Interviewer: The target is a Streptomyces VOC family protein, or possibly one domain of it: MTLLKTYARLWTDDLDRTLPLLEELTGEQPHLRLAFEEIALAAIGDFLVIAGPAEERARYGHASATVVVDDLAALQATLRSAGATITTPETGGPTGRYLYARHVGGAEIEYVEWTPDLVRRIIRP

The starting binder is a nanobody: QVQLVESGGGMVQPGGSLRLSCAASGFTFRDETMSWVRRAPGKGPEWVSTISDGGDYTSYAESVEGRFTISRDNAKNTLYLQMNSLKPEDTALYYCAKLEVVFSRPFPDYWGQGTQVTVSS

Computed backbone of the complex, before any changes:
């Protein structure tokens, strides 16, 4: 089990106002963009930008990071052995499967196992 | 240019089954993760299911898990959705989509006309 990539989460009401500075700072363009309901997501460098109306994006404000892993089941076992609490069980999503866990000390993180093609394109291009 | 053409929709009674197809062209289909998305009247798009490029990794929205099966035939550049035990809440316009790594345009620029599924009570 390997951690493949870590994103710091950023929240905004306007993706178009937020991305230009991140593009300048990272020297990159977004490598993943998704939209669902009233939320837009953009992954750029090591940032995951979560955009939408304040009420909608607040649902994502409890977790500080999104971490991509190569084996979500093995990760879950490790987290439980370390005393972490699974706050959202393994759930299907458009890019793969994910869960949320609260670590000892209170930090909450989304862990996601991407589909093999996303790993190839983004992690191992 | 990317083209996706959905078919196989229709009207069925609750408990019925339908099989949707999506013919893909304009990109290397076997290299792409594909999804089904639906739009019910008066609602925004709802993700339904995703399948990896090789077909060995699938995921489903909670509302359809156990009832719907996504599959693909890479030799025919075709994506499928088998829908069983249909419910009135499955009534929607169904689209297939290439899962984009980077979009130059807003979602849903890649939608075709879709295929209508109507489950009448």
């Amino acid at each position: 089990m390997t951690l493949l990539k870590t994103y710091a989460r950023l929240w905004t009401d306007d993706l178009d106002r937020t991305l230009p500075l991140l593009e300048e700072l990272t020297g990159e363009q977004p490598h993943l963009r998704l939209a669902f309901e009233e939320i837009a997501l953009a992954a750029i460098g090591d940032f995951l930008v979560i955009a939408g109306p304040a009420e909608e994006r607040a649902r994502y404000g409890h977790a500080s990071a999104t971490v991509v892993v190569d084996d979500l089941a093995a990760l879950q076992a490790t987290l439980r052995s370390a005393g972490a609490t699974i706050t959202t069980p393994e759930t299907g999503g458009p890019t793969g499967r994910y869960l949320y866990a609260r670590h000892v000390g209170g930090a909450e993180i989304e862990y996601v196992e991407w589909t093999p093609d996303l790993v190839r394109r983004i992690i191992r291009p | 240019q990317v083209q996706l053409v959905e078919s196989g929709g229709g009207m069925v009674q609750p408990g019925g089954s339908l099989r949707l197809s999506c013919a893909a062209s304009g990109f290397t289909f076997r290299d792409e993760t594909m999804s089904w998305v639906r739009r019910a009247p008066g609602k925004g798009p709802e993700w339904v299911s995703t399948i990896s490029d090789g077909g060995d990794y699938t995921s489903y929205a909670e509302s359809v898990e156990g009832r719907f099966t996504i599959s693909r035939d890479n030799a025919k550049n075709t994506l499928y959705l088998q829908m069983n035990s249909l419910k009135p809440e499955d009534t929607a316009l169904y689209y297939c989509a290439k899962l984009e790594v980077v979009f130059s345009r807003p979602f849903p620029d890649y939608w075709g006309q879709g295929t209508q599924v109507t489950v009448s009570s």

Where do they meet?

Designer: The site spans the target's strand H31 to A35, the strands and loop from T91 to R97, and E113 to I122, which ends in a helix. Numbering is sequential along each chain. All structures and binding effects here are computed predictions, not measurements.

Interviewer: What does S52F do in the binder's CDR2?

Designer: Predicted affinity decreases sharply. Serine has no stable target contact, but with phenylalanine the binder cannot be placed reliably. The ring probably lacks room.

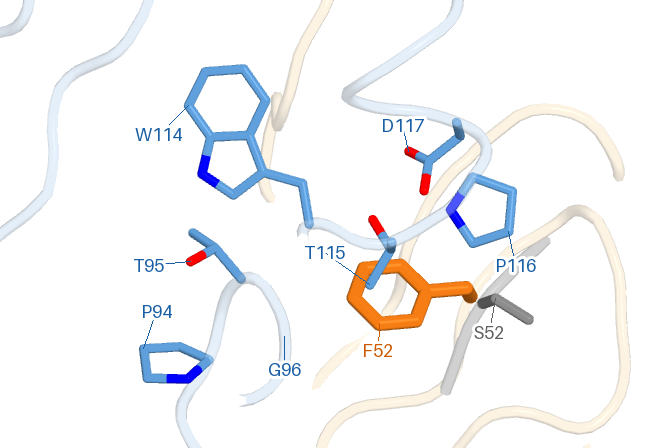
S52F overlaid on the earlier pose near target P94, T115 and D117, with the old side chain gray, the new one orange and target residues blue. These views use one predicted model apiece and draw its polar contacts as dashes; some don't hold up in repeat predictions, and the text doesn't count them.

Interviewer: And S59E/V102F?

Designer: Predicted binding is essentially unchanged, so the start remains the running best. In CDR2, E59 trades serine's hydrogen bond to the target's G93 backbone for a salt bridge with R97 and nearby packing. CDR3 position 102 only grazes the target either way.

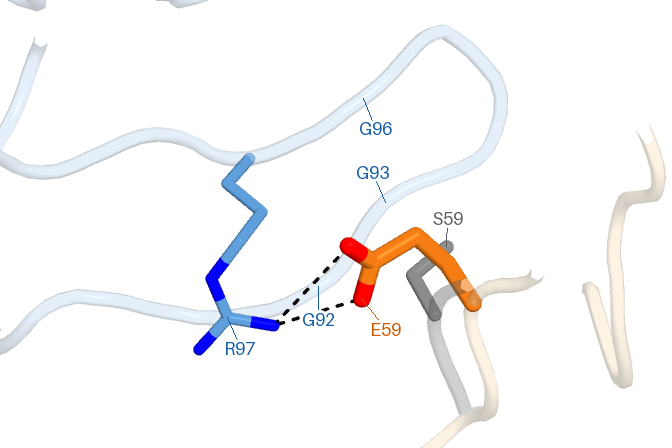
S59E beside target G92, G93, G96 and R97.

Interviewer: What about V101L/F103G in CDR3?

Designer: The modelled interface improves greatly, making this the running best. L101 keeps target R121 and I122 and exchanges H31 for L118, while position 103 stays peripheral. Binder S52 and Y57 gain packing against target T115 and E113, respectively. This mutant alone cannot tell us which edit helps.

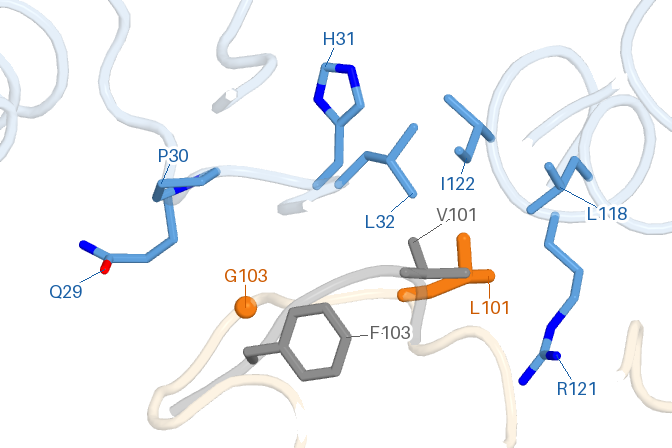
V101L/F103G with target P30, H31, L118, R121 and I122.

Interviewer: How does Y57D fare on that background?

Designer: It is predicted to bind far more weakly, with no dependable pose. The CDR2 tyrosine lies across target G96, R97, E113, T115 and P116, hydrogen bonding to the R97 and E113 backbones. Aspartate is presumably too small to span that surface.

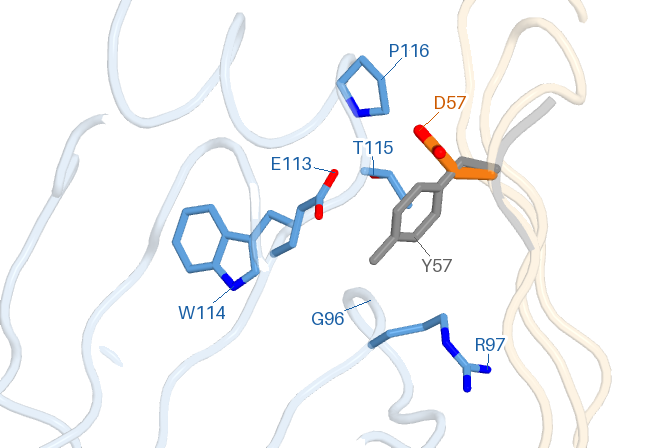
Y57D overlaid on the earlier pose near target R97, E113 and P116.

Interviewer: And aspartate in CDR3, with L99D?

Designer: The modelled interface deteriorates badly. Leucine rests against target L118, whereas aspartate only brushes R121, and binder Y57 loses its hold on target E113 and P116. A charge probably suits this nonpolar spot poorly.

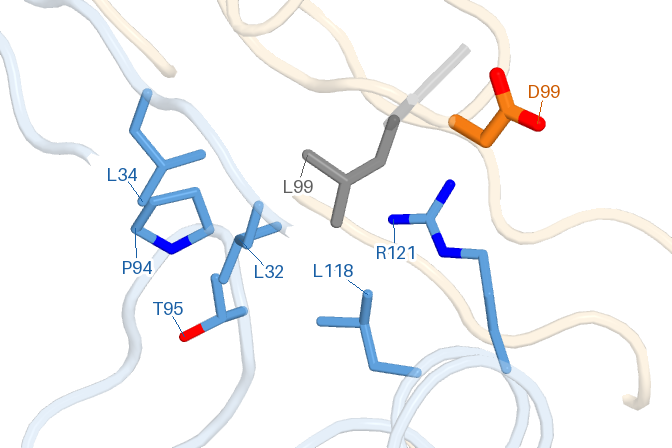
L99D among target L32, L34, L118 and R121.

Interviewer: What happens with V102R/S104T?

Designer: Predicted affinity increases, and both edits carry forward. R102 has no persistent contact, and T104 just reaches target R33. The gains lie elsewhere: binder F107 pairs backbones with target R33, binder P106 meets target A35, and binder T58 hydrogen bonds to target R97. That suggests an indirect effect through CDR3's shape.

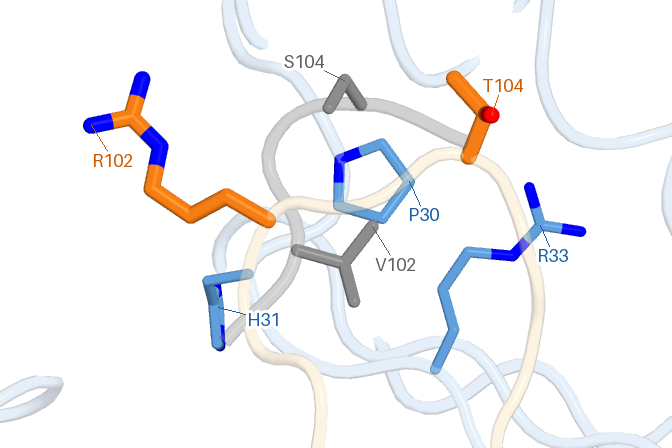
V102R/S104T near target P30, H31 and R33.

Interviewer: How about D53E/L101I?

Designer: That mutant is far inferior by the score. E53 keeps the salt bridge to target R120, and I101 keeps leucine's helix contacts while adding a backbone bond to target L32, so the local contacts don't explain it. Farther off, binder Y57 and T58 lose their bonds to target E113 and R97.

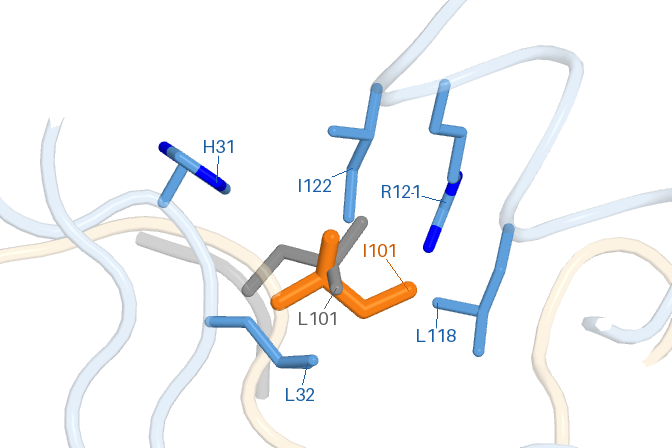
L101I beside target L32, L118, R121 and I122.

Interviewer: What does L99M do?

Designer: Predicted affinity holds about level, and the running best keeps leucine. Methionine preserves the contact with target L118 and also reaches L34. Another flexible, nonpolar side chain seems acceptable here.

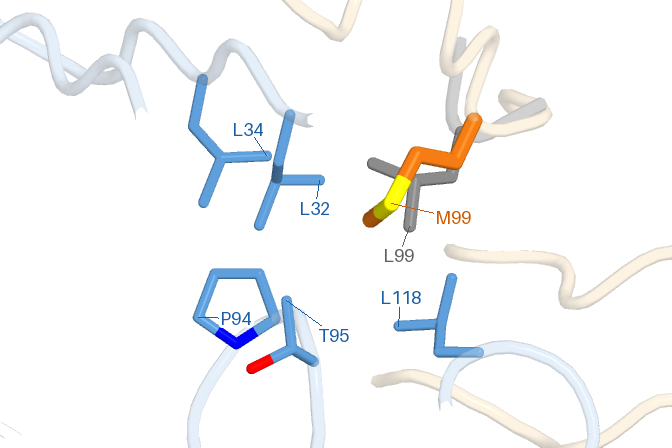
L99M with target L32, L34 and L118.

Interviewer: And L101S?

Designer: It is predicted to impair binding severely. Leucine sits against the target helix at L118, R121 and I122, while serine only skims L32 and R33. Binder T33 and S52 also lose target T115. Nonpolar bulk at 101 probably helps seat the binder.

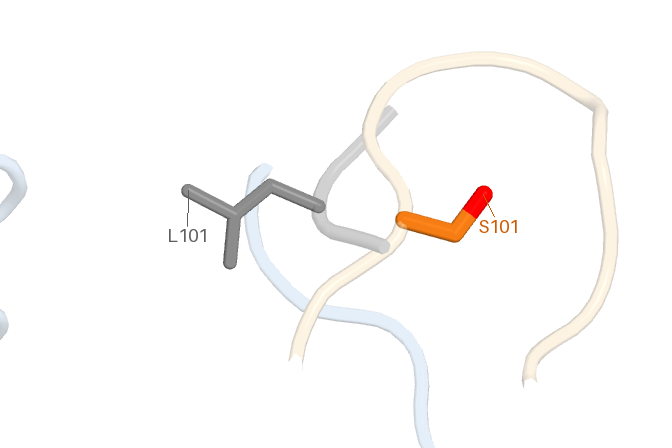
L101S, with the old binder overlaid on the new pose.

Interviewer: What comes of T50Q/P108G?

Designer: Predicted affinity decreases steeply. In CDR2, Q50 retains the hydrogen bond to the target's P94 backbone but loses threonine's packing there. In CDR3, G108 gives up proline's contact with target F36 and may loosen the loop. Either edit could be responsible.

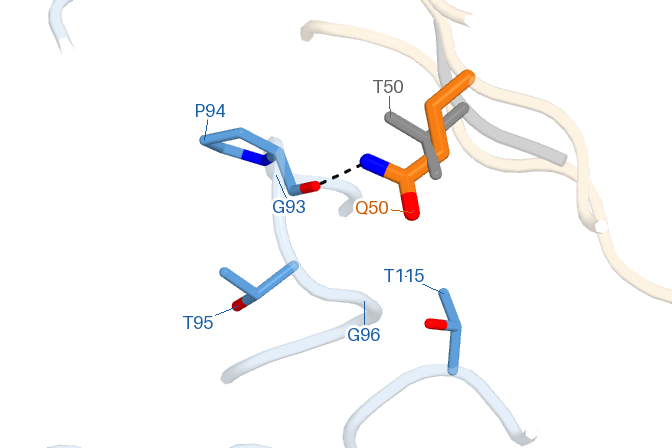
T50Q near target G93, P94 and T95.

Interviewer: And L99V/T104E?

Designer: The modelled interface deteriorates markedly. The shorter V99 no longer reaches target L118, while position 104 stays at the fringe of target R33. CDR3 appears to shift along the strand: binder F107 loses its backbone bonds to target R33 and A35, as binder E100 and L101 form others to target R33 and L32.

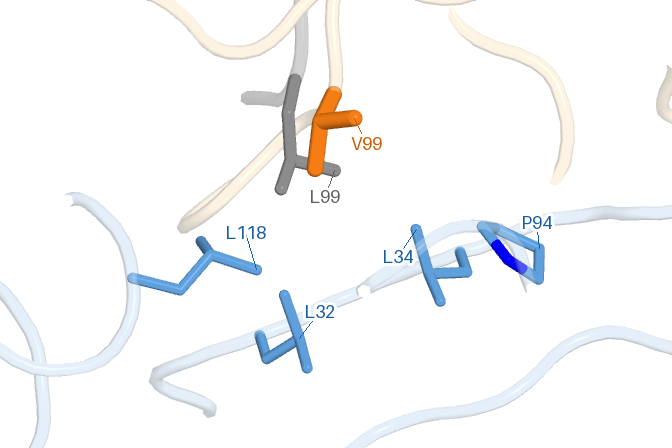
L99V among target L32, L34, P94 and L118.

Interviewer: How does Y57G/L99P compare?

Designer: It is predicted to bind much more weakly. Glycine loses all of the tyrosine's contacts, and proline loses target L118. Binder F107 also drops its backbone bond to target R33. Both edits remove packing and alter backbone flexibility, so their shares are unclear.

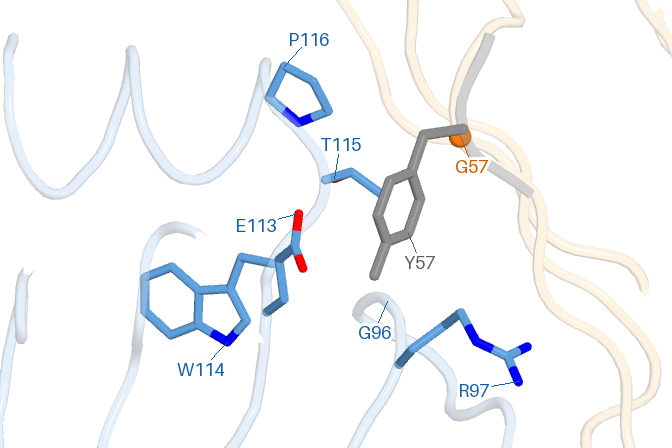
Y57G beside target R97, E113, T115 and P116.

Interviewer: What about D31Q/D53K?

Designer: The pair is predicted to impair binding heavily, and no reliable pose emerges. In the running best, D31 in CDR1 makes a backbone hydrogen bond to target R121, and binder D53 pairs with target R120. Lysine could turn that attraction into repulsion, though its effect isn't isolated.

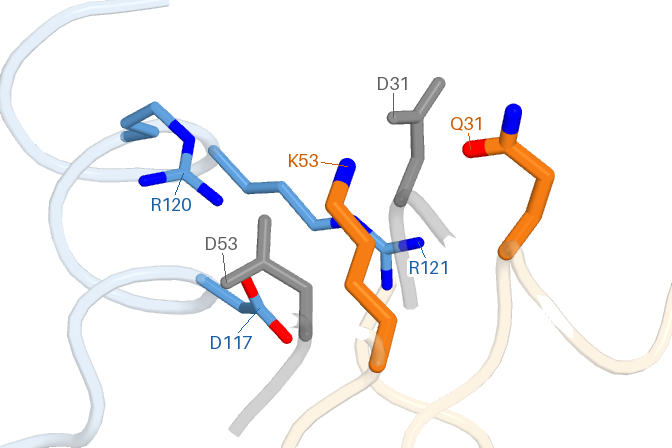
D31Q/D53K with target D117, R120 and R121.

Interviewer: And D53Q/P106W?

Designer: By the score, it is far inferior. Neutral Q53 gives up the salt bridge to target R120. W106, despite its size, makes only glancing contact where proline fits against target R33, L34 and A35. Any relief from removing the negative charge near target D117 seems outweighed.

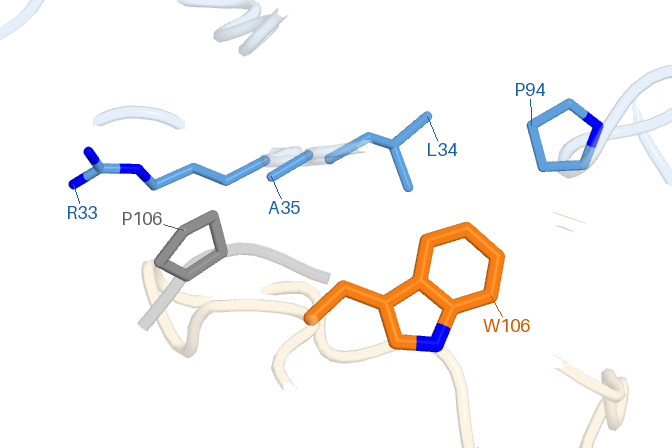
P106W near target R33, L34 and A35.

Interviewer: What does L101V do, restoring the starting residue?

Designer: It is predicted to bind more tightly and becomes the running best. Valine lets go of target L118 but keeps R121 and I122. Its neighbour R102 now lies against target H31 and hydrogen bonds to the backbones of H31 and R121, perhaps because valine leaves room. This hints that F103G drove the earlier gain, although the surrounding loop has since changed.

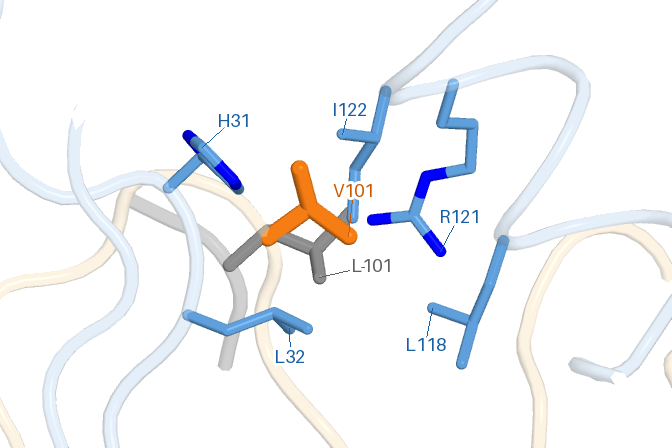
L101V beside target H31, L118, R121 and I122.

Interviewer: How about P106A?

Designer: The modelled interface is about as good as before, and proline stays. Alanine keeps target R33 and L34 while losing A35, so the proline ring appears dispensable.

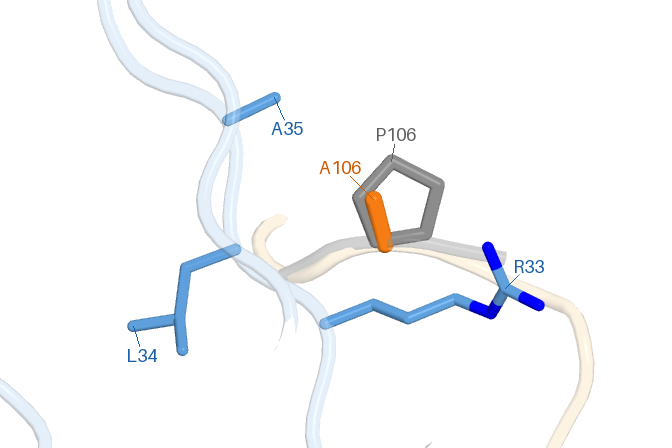
P106A with target R33, L34 and A35.

Interviewer: And V101E?

Designer: Predicted affinity decreases greatly. Glutamate forms a salt bridge with target R121 but loses valine's packing against R121 and I122, and binder R102 comes away from target H31. The charge pair apparently cannot replace that nonpolar fit.

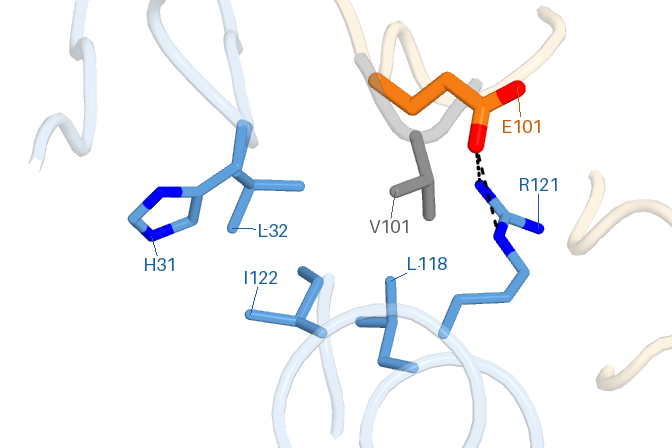
V101E near target H31, R121 and I122.

Interviewer: What happens with S59D/R105L?

Designer: The modelled interface deteriorates strongly. D59 gains a salt bridge to target R97 but loses serine's bond to the G93 backbone, while position 105 remains marginal. Binder T50 loses its bond to target P94, and binder T33 loses bonds to target T115 and D117. The binder may be pulled out of position, but neither edit is isolated.

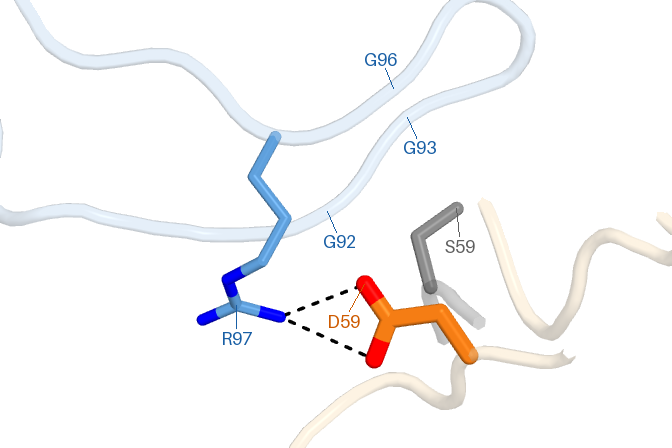
S59D beside target G93, G96 and R97.

Interviewer: Which design is best overall?

Designer: The one carrying V102R/F103G/S104T, with valine back at 101. It is predicted to bind far more tightly than the start, with a confidently modelled interface: QVQLVESGGGMVQPGGSLRLSCAASGFTFRDETMSWVRRAPGKGPEWVSTISDGGDYTSYAESVEGRFTISRDNAKNTLYLQMNSLKPEDTALYYCAKLEVRGTRPFPDYWGQGTQVTVSS

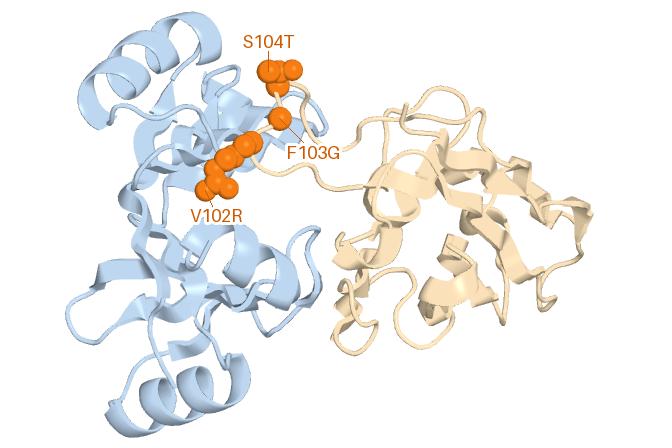
The whole final complex, with the target pale blue, the binder pale orange and the V102R/F103G/S104T side chains as orange spheres.

Interviewer: So what does this target want from a binder?

Designer: The predictions favor tyrosine at binder 57, covering target G96, R97, E113, T115 and P116, with small polar residues nearby at binder 50, 52 and 59. Framework W47 covers target G92 to P94. Along the target helix, binder E32 and D53 pair with R121 and R120, and binder T33 hydrogen bonds to T115 and D117, though no mutant isolates those roles.

In CDR3, they favor leucine or methionine at 99 against target L118, and valine at 101 against target R121 and I122. The preferred loop carries R102, G103 and T104, and pairs its backbone with target H31, R33 and A35 through binder R102 and F107.

They disfavor a bulky ring at binder 52, a small replacement at 57, an acid at 99, and serine or glutamate at 101. A new salt bridge brings no predicted gain in these mutants when it costs existing packing or backbone hydrogen bonds.